Side-chain swaps in a minibinder against a DUF2622 protein

The target is a DUF2622 domain-containing protein from Paraburkholderia.

Target sequence: MSRFITRVELYGTPSRQDYDNLHAAMEVRGFARTIRGDNGTVYKLPTATYYGEGLLTPEQVRQQAANAAFSVWNSCAVFTCEAMDSSWSGLELA

Starting binder sequence: MKNYAGMSFKELSKLSPEELEEAYEQAREAFEAFAGPGGENLKLEELTDEQWDIMFAYAFLRHLRKQQ

In silico complex, binder last:
């Protein structure tokens, strides 16, 4: 079970509602806006930063996050980290 | 040396190879200031928003650097 941190940047001039829609789309796909510390306390992640777990590669996680982000705003960057690995895309509208 | 702090992923992705190396070293130094060498003291749950930004900048620049 690997742990992943993903950040999404929406290009252009996204509104607060666009970020709210992003958060909802990400949550449907299992991306959380919080992280649990070793002491069990739950901490809020920064805006457009998400936590996920799975038996996945960073690229697989990035693809799921990109699918979620693109469903709301199709001009964005999606970057996913796991410790020593990473994956990135800078998606834009056609 | 330029100050690369606060640049978005889009801005960082457009840096020249020379600028990329400078940005990487700046981000690494900033990251290690709170997380220790190689991130040995890193606790994700304890980061401020600024430290999250620094961590993502460092990780992203490291990623771009590997693609050269």
């Amino acid at each position: 079970m690997s742990r992943f941190i993903t950040r999404v940047e929406l290009y252009g001039t996204p509104s607060r509602q666009d970020y709210d829609n992003l958060h909802a789309a990400m949550e449907v796909r299992g991306f959380a806006r919080t992280i649990r510390g070793d002491n069990g306390t739950v901490y809020k992640l920064p805006t457009a930063t998400y936590y996920g777990e799975g038996l996945l590669t960073p690229e697989q996680v990035r693809q799921q996050a990109a699918n979620a982000a693109f469903s709301v705003w199709n001009s964005c960057a999606v970057f996913t980290c796991e410790a020593m690995d990473s994956s990135w895309s800078g998606l834009e509208l056609a | 040396m330029k100050n690369y702090a606060g640049m978005s992923f889009k801005e960082l992705s457009k840096l020249s190879p020379e600028e990329l190396e400078e940005a990487y070293e700046q981000a690494r130094e900033a990251f290690e200031a709170f997380a220790g060498p190689g991130g040995e003291n890193l606790k994700l749950e304890e980061l401020t928003d600024e430290q999250w930004d620094i961590m993502f900048a460092y990780a992203f620049l490291r990623h771009l650097r590997k693609q050269q």

All structures and binding outcomes here are computed predictions, not measurements.

1. In the D53K variant, the binder's predicted hold on the target is weaker than that of the parent sequence (the best design so far, here the starting one). Binder D53, in helix 3, forms a salt bridge with R7 on a target strand. Lysine would set a positive charge beside that arginine, a plausible reason why the variant cannot be placed reliably. D53 stays.

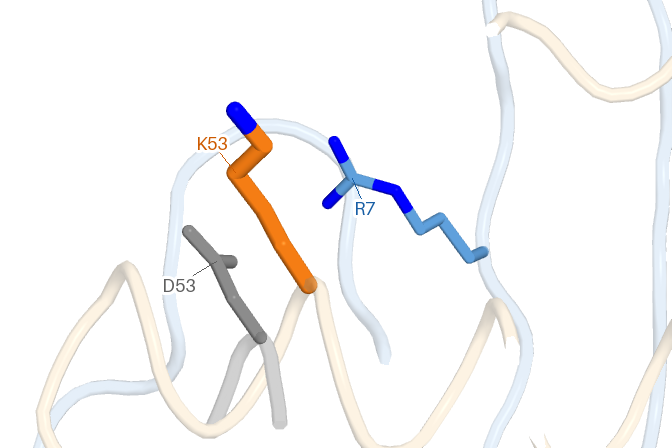
The D53K swap beside target R7, with the old side chain in gray, the new one in orange and target residues in blue. These views use one predicted model apiece and draw its polar contacts as dashes; the description keeps to bonds found in a majority of the models.

2. The F56W+H63L variant is predicted to be strongly affinity-reducing. In the parent sequence, F56 of helix 3 lies across target I5, T6, R7, T49 and F79, while H63, further along the helix, also meets F79. The variant has no dependable modelled position. Tryptophan may be too bulky for the F56 site, but the loss of histidine could also contribute. Neither swap is kept.

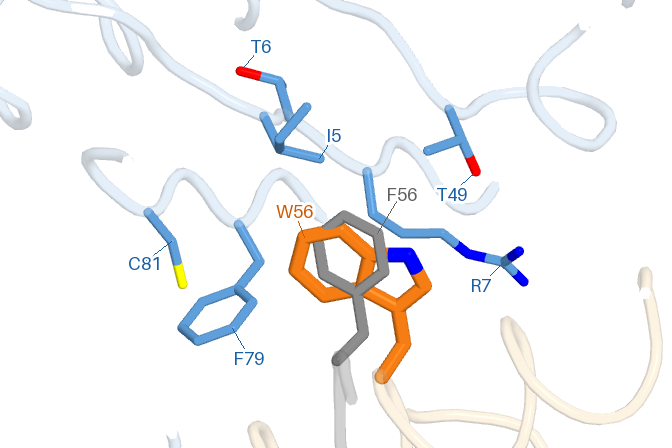
The F56W swap with target I5, T6, R7, T49, F79 and C81.

3. Set against the parent sequence, S8T+M55F+R62K is predicted to bind tighter. In a binder loop, T8 rests against target E9, which serine only grazed. In helix 3, M55 had no lasting partner, whereas F55 reaches target C81 and W88. K62 brushes target G90 and E92, where arginine made no consistent contact. A ring against these largely nonpolar side chains is an appealing explanation, although this variant cannot separate the swaps. All three carry forward.

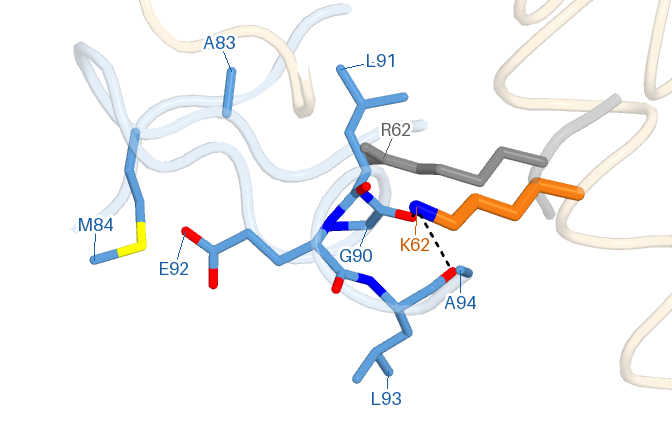
The R62K swap near target A83, M84 and the stretch from G90 to A94.

4. With F9M, the modelled grip on the target weakens. Binder F9, in helix 1, touches target R7, E9, A77 and F79 and makes a backbone hydrogen bond to E9. Methionine keeps that bond and the contacts with E9 and A77 but loses R7 and F79, suggesting that a flexible chain covers this surface less well than a flat ring. Binder K62 gains contact with target E92, yet the swap is dropped.

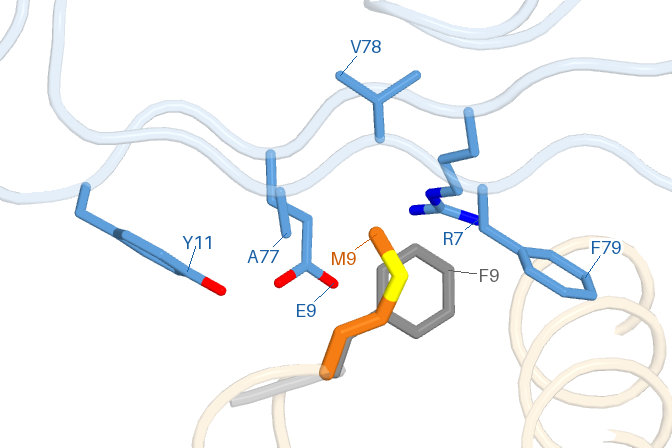
The F9M swap with target R7, E9, Y11, A77, V78 and F79.

5. The prediction for F9L+F60W+R65Y is a large reduction in affinity. Binder F9 and F60 both meet target F79 in the parent sequence, while R65, which shares helix 3 with F60, has no regular partner. No reliable arrangement emerges for the variant. Removing one ring and enlarging another may spoil the fit around F79, but no single swap can be blamed. The parent sequence stands.

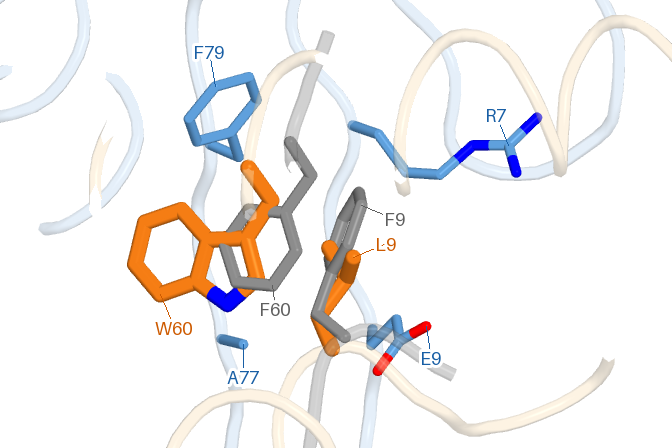
The F9L and F60W swaps with target R7, E9, A77 and F79.

6. Compared with the parent sequence, F56Y+A59V is expected to bind far more weakly. Binder F56 now contacts target C81 as well as its earlier partners, and A59, one helical turn away, sits against target F79 and W88. The variant's placement is uncertain. Tyrosine adds a hydroxyl that needs a polar partner, and valine adds branched bulk, so either could disrupt a close fit. Both are discarded.

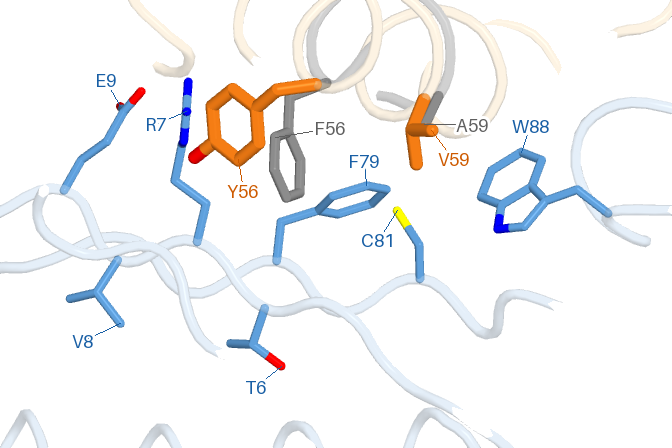
The F56Y+A59V variant laid onto the parent sequence's pose, with target T6, R7, V8, E9, F79, C81 and W88.

7. In the T8K+Y58L+K66N variant, the predicted hold is essentially unchanged. Binder K8 touches target E9 as threonine did, without forming a salt bridge. L58 in helix 3 reaches target L93, where tyrosine had no stable partner, and N66 gives up lysine's faint contact with target G90. Binder A59 also loses target W88. These changes may cancel or may each matter little, and none is retained.

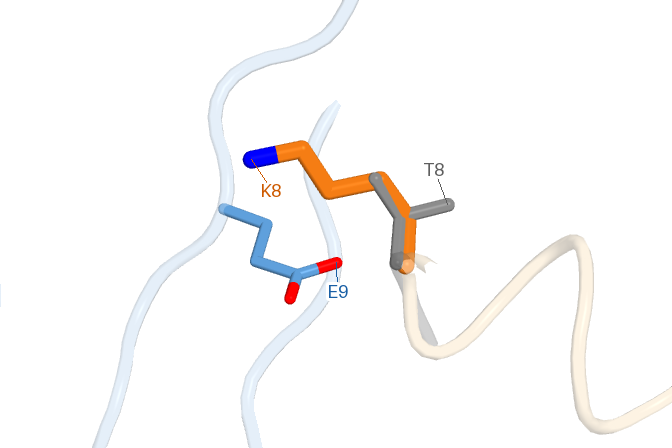
The T8K swap beside target E9.

8. F9I is computed to be affinity-reducing. Like methionine, isoleucine preserves the backbone bond to target E9 and the contacts with E9 and A77, but misses R7 and F79. Binder F55 gains target L91, while binder D49, F56 and A59 lose target P46, F79 and W88, respectively. Hydrophobicity alone appears insufficient at position 9, and the effect seems to spread to helix 3. F9 stays.

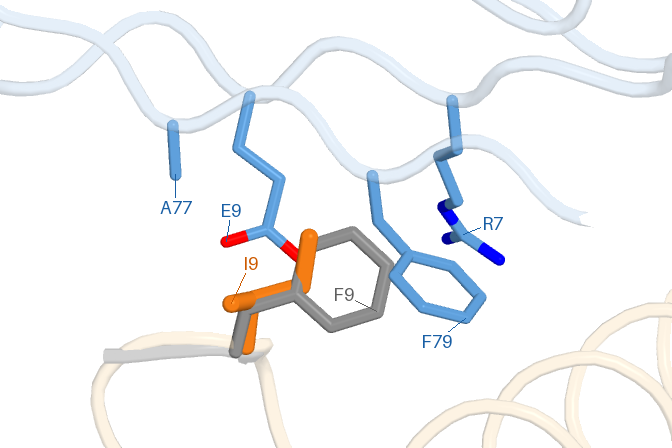
The F9I swap with target R7, E9, A77 and F79.

9. Between F55M and the parent sequence, the variant is the weaker predicted binder. Restoring the original methionine removes the contacts with target C81 and W88 and supplies no replacement. This isolates one swap from variant 3 and shows that F55 contributes to the predicted binding, probably because its rigid ring presents a broad face to that patch. F55 is retained.

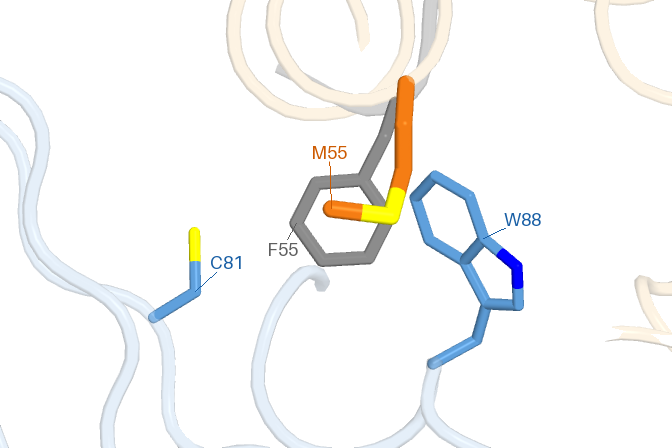
The F55M swap with target C81 and W88.

10. With F9Y+D53E, the binder's expected hold on the target loosens. Binder E53 still forms the salt bridge with target R7, but Y9 keeps only the backbone bond to target E9 and loses phenylalanine's side-chain packing. Binder D49 also parts from target P46, and binder F56 from target T6. The lost packing suggests that the hydroxyl is poorly accommodated, although the longer acid may shift helix 3 too. Neither swap is adopted.

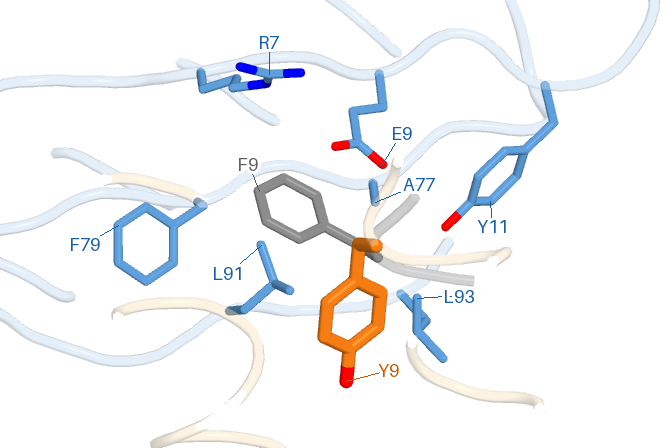
The F9Y swap with target R7, E9, Y11, A77, F79, L91 and L93.

11. E40K is predicted to be affinity-enhancing. Binder E40, in a loop, only skims target S86, and lysine has no persistent partner at all. Elsewhere, binder T8 gains contact with target Y11 and binder K10 forms a backbone hydrogen bond to it, while binder A59 loses target W88. The charge reversal may act indirectly, since local contacts do not explain the gain. This variant becomes the parent sequence.

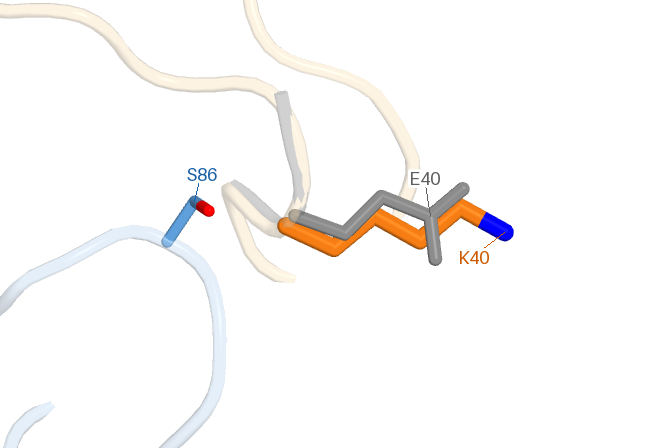
The E40K swap near target S86.

12. Relative to the parent sequence, A5V+E25D is modelled as the tighter binder. Position 5 lies in a binder loop and position 25 in helix 2, and neither engages the target consistently before or after the swaps. The contacts therefore offer no explanation, and the gain cannot be assigned to either position. Both swaps carry forward.

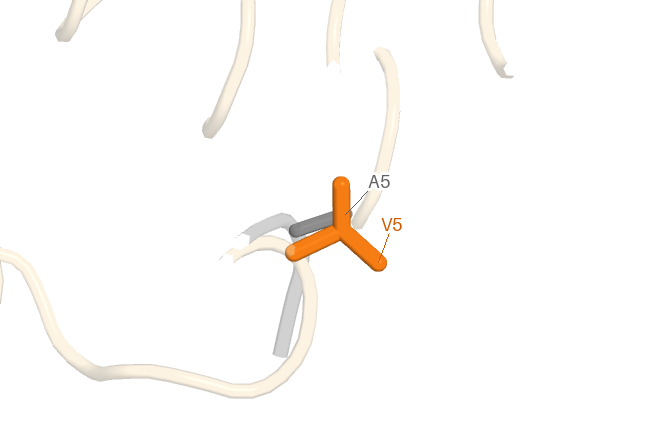
The A5V swap, with no target residue close enough to be drawn.

13. In the F9W variant, the predicted hold is much weaker. Tryptophan keeps phenylalanine's contacts with target R7, E9, A77 and F79, along with the backbone bond. However, the neighbouring binder T8 loses target Y11, and binder K10 loses its hydrogen bond to that residue. The larger ring may displace the start of helix 1, suggesting that this site needs a particular size and shape as well as aromatic character. F9 remains.

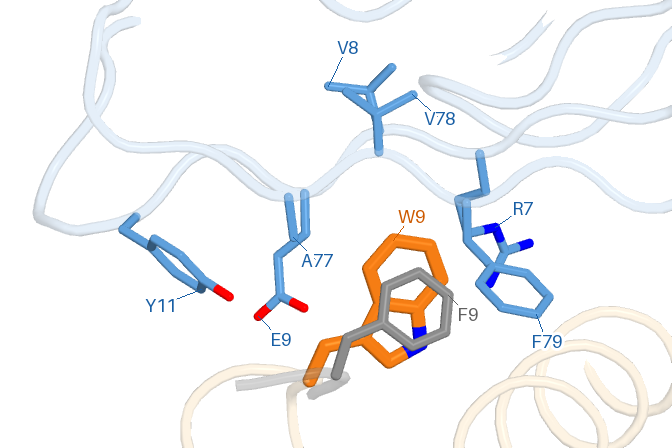
The F9W swap with target R7, V8, E9, Y11, A77, V78 and F79.

14. The L42V+K62R variant is computed to be roughly affinity-neutral. In a binder loop, shortening L42 to valine removes a contact with target W88. In helix 3, R62 forms a salt bridge with target E92, where K62 has no settled partner in the current parent sequence. The new charge pair may offset the lost packing, or both may be minor. The swaps are not taken up.

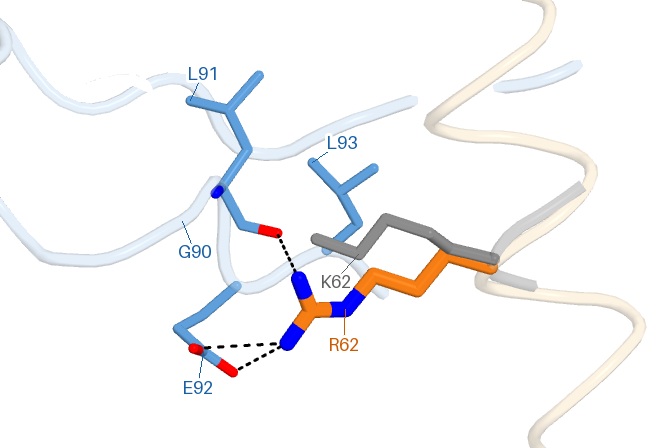
The K62R swap with target G90, L91, E92 and L93.

15. Measured against the parent sequence in the model, L44M is predicted to bind more tightly. Leucine and methionine at this binder loop position touch the same target residues, I5, I35 and W88. The longer, unbranched methionine may settle more comfortably among these hydrophobic side chains, though the unchanged partners cannot confirm this. M44 is kept.

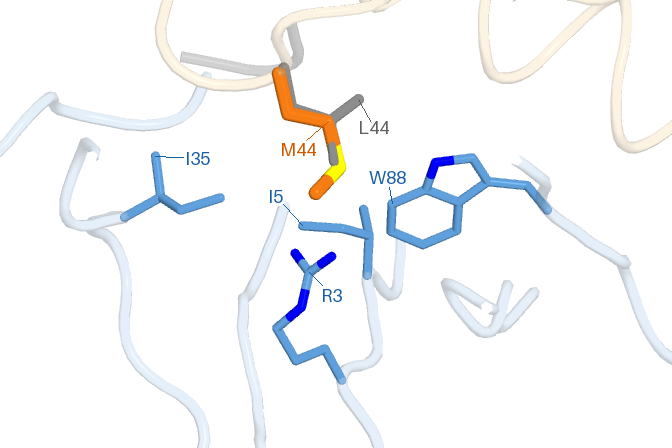
The L44M swap with target R3, I5, I35 and W88.

16. With F56L, the modelled hold on the target is far weaker. Binder F56 spans target I5, T6, R7, T49, F79 and C81, whereas leucine retains only R7. Binder T8 also loses target E9 and Y11, and binder K10 its hydrogen bond to Y11. New contacts from binder F55 to target L91 and binder K62 to target E92 do not compensate. Together with the tryptophan and tyrosine variants, this suggests a site closely matched to phenylalanine. F56 stays.

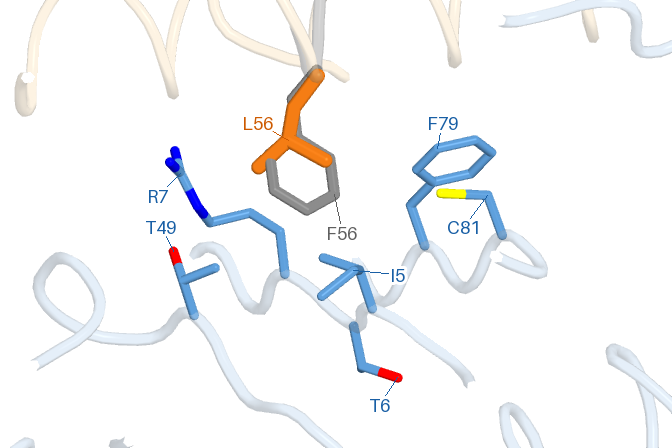
The F56L swap with target I5, T6, R7, T49, F79 and C81.

The best design overall is variant 15, which carries A5V+S8T+E25D+E40K+L44M+M55F+R62K. It has a confidently modelled interface and is predicted to bind far better than the starting design.

Final binder sequence: MKNYVGMTFKELSKLSPEELEEAYDQAREAFEAFAGPGGKNLKMEELTDEQWDIFFAYAFLKHLRKQQ

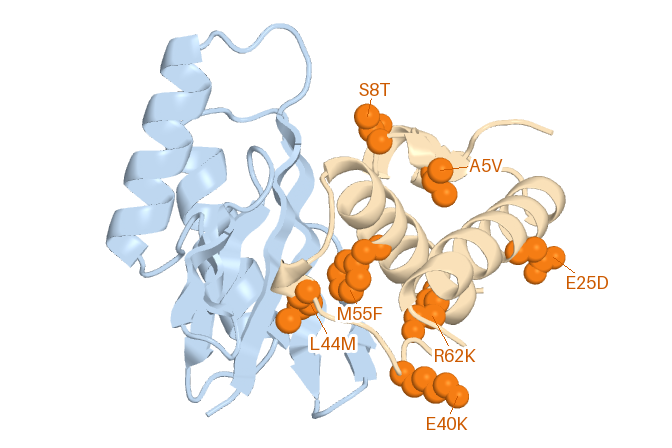
The final complex, with the target in pale blue, the binder in pale orange and the side chains that differ from the start as orange spheres.

The predictions favor a binder that covers the target's strands with well-fitted nonpolar side chains. Phenylalanine is preferred at binder position 9, against target R7, E9, A77 and F79, and at position 56, across target I5, T6, R7, T49, F79 and C81. Phenylalanine at 55 extends the interface to target C81 and W88, and methionine at 44 is favored over leucine beside target I5, I35 and W88.

Around these, the favored design pairs binder D53 with target R7, holds T8 and K10 against target Y11, and surrounds target F79 with A59, F60 and H63, although those three were changed only in combination with other swaps. Binder E45, D49 and W52 also contact the target but were never varied, so their preferences are unknown.

The predictions argue against a positive charge at position 53 and against replacing F9 or F56. Every variant with an aliphatic chain or a larger or hydroxylated ring at either of those phenylalanine positions is predicted to bind more weakly, though the tyrosines, among others, were tried only alongside further swaps.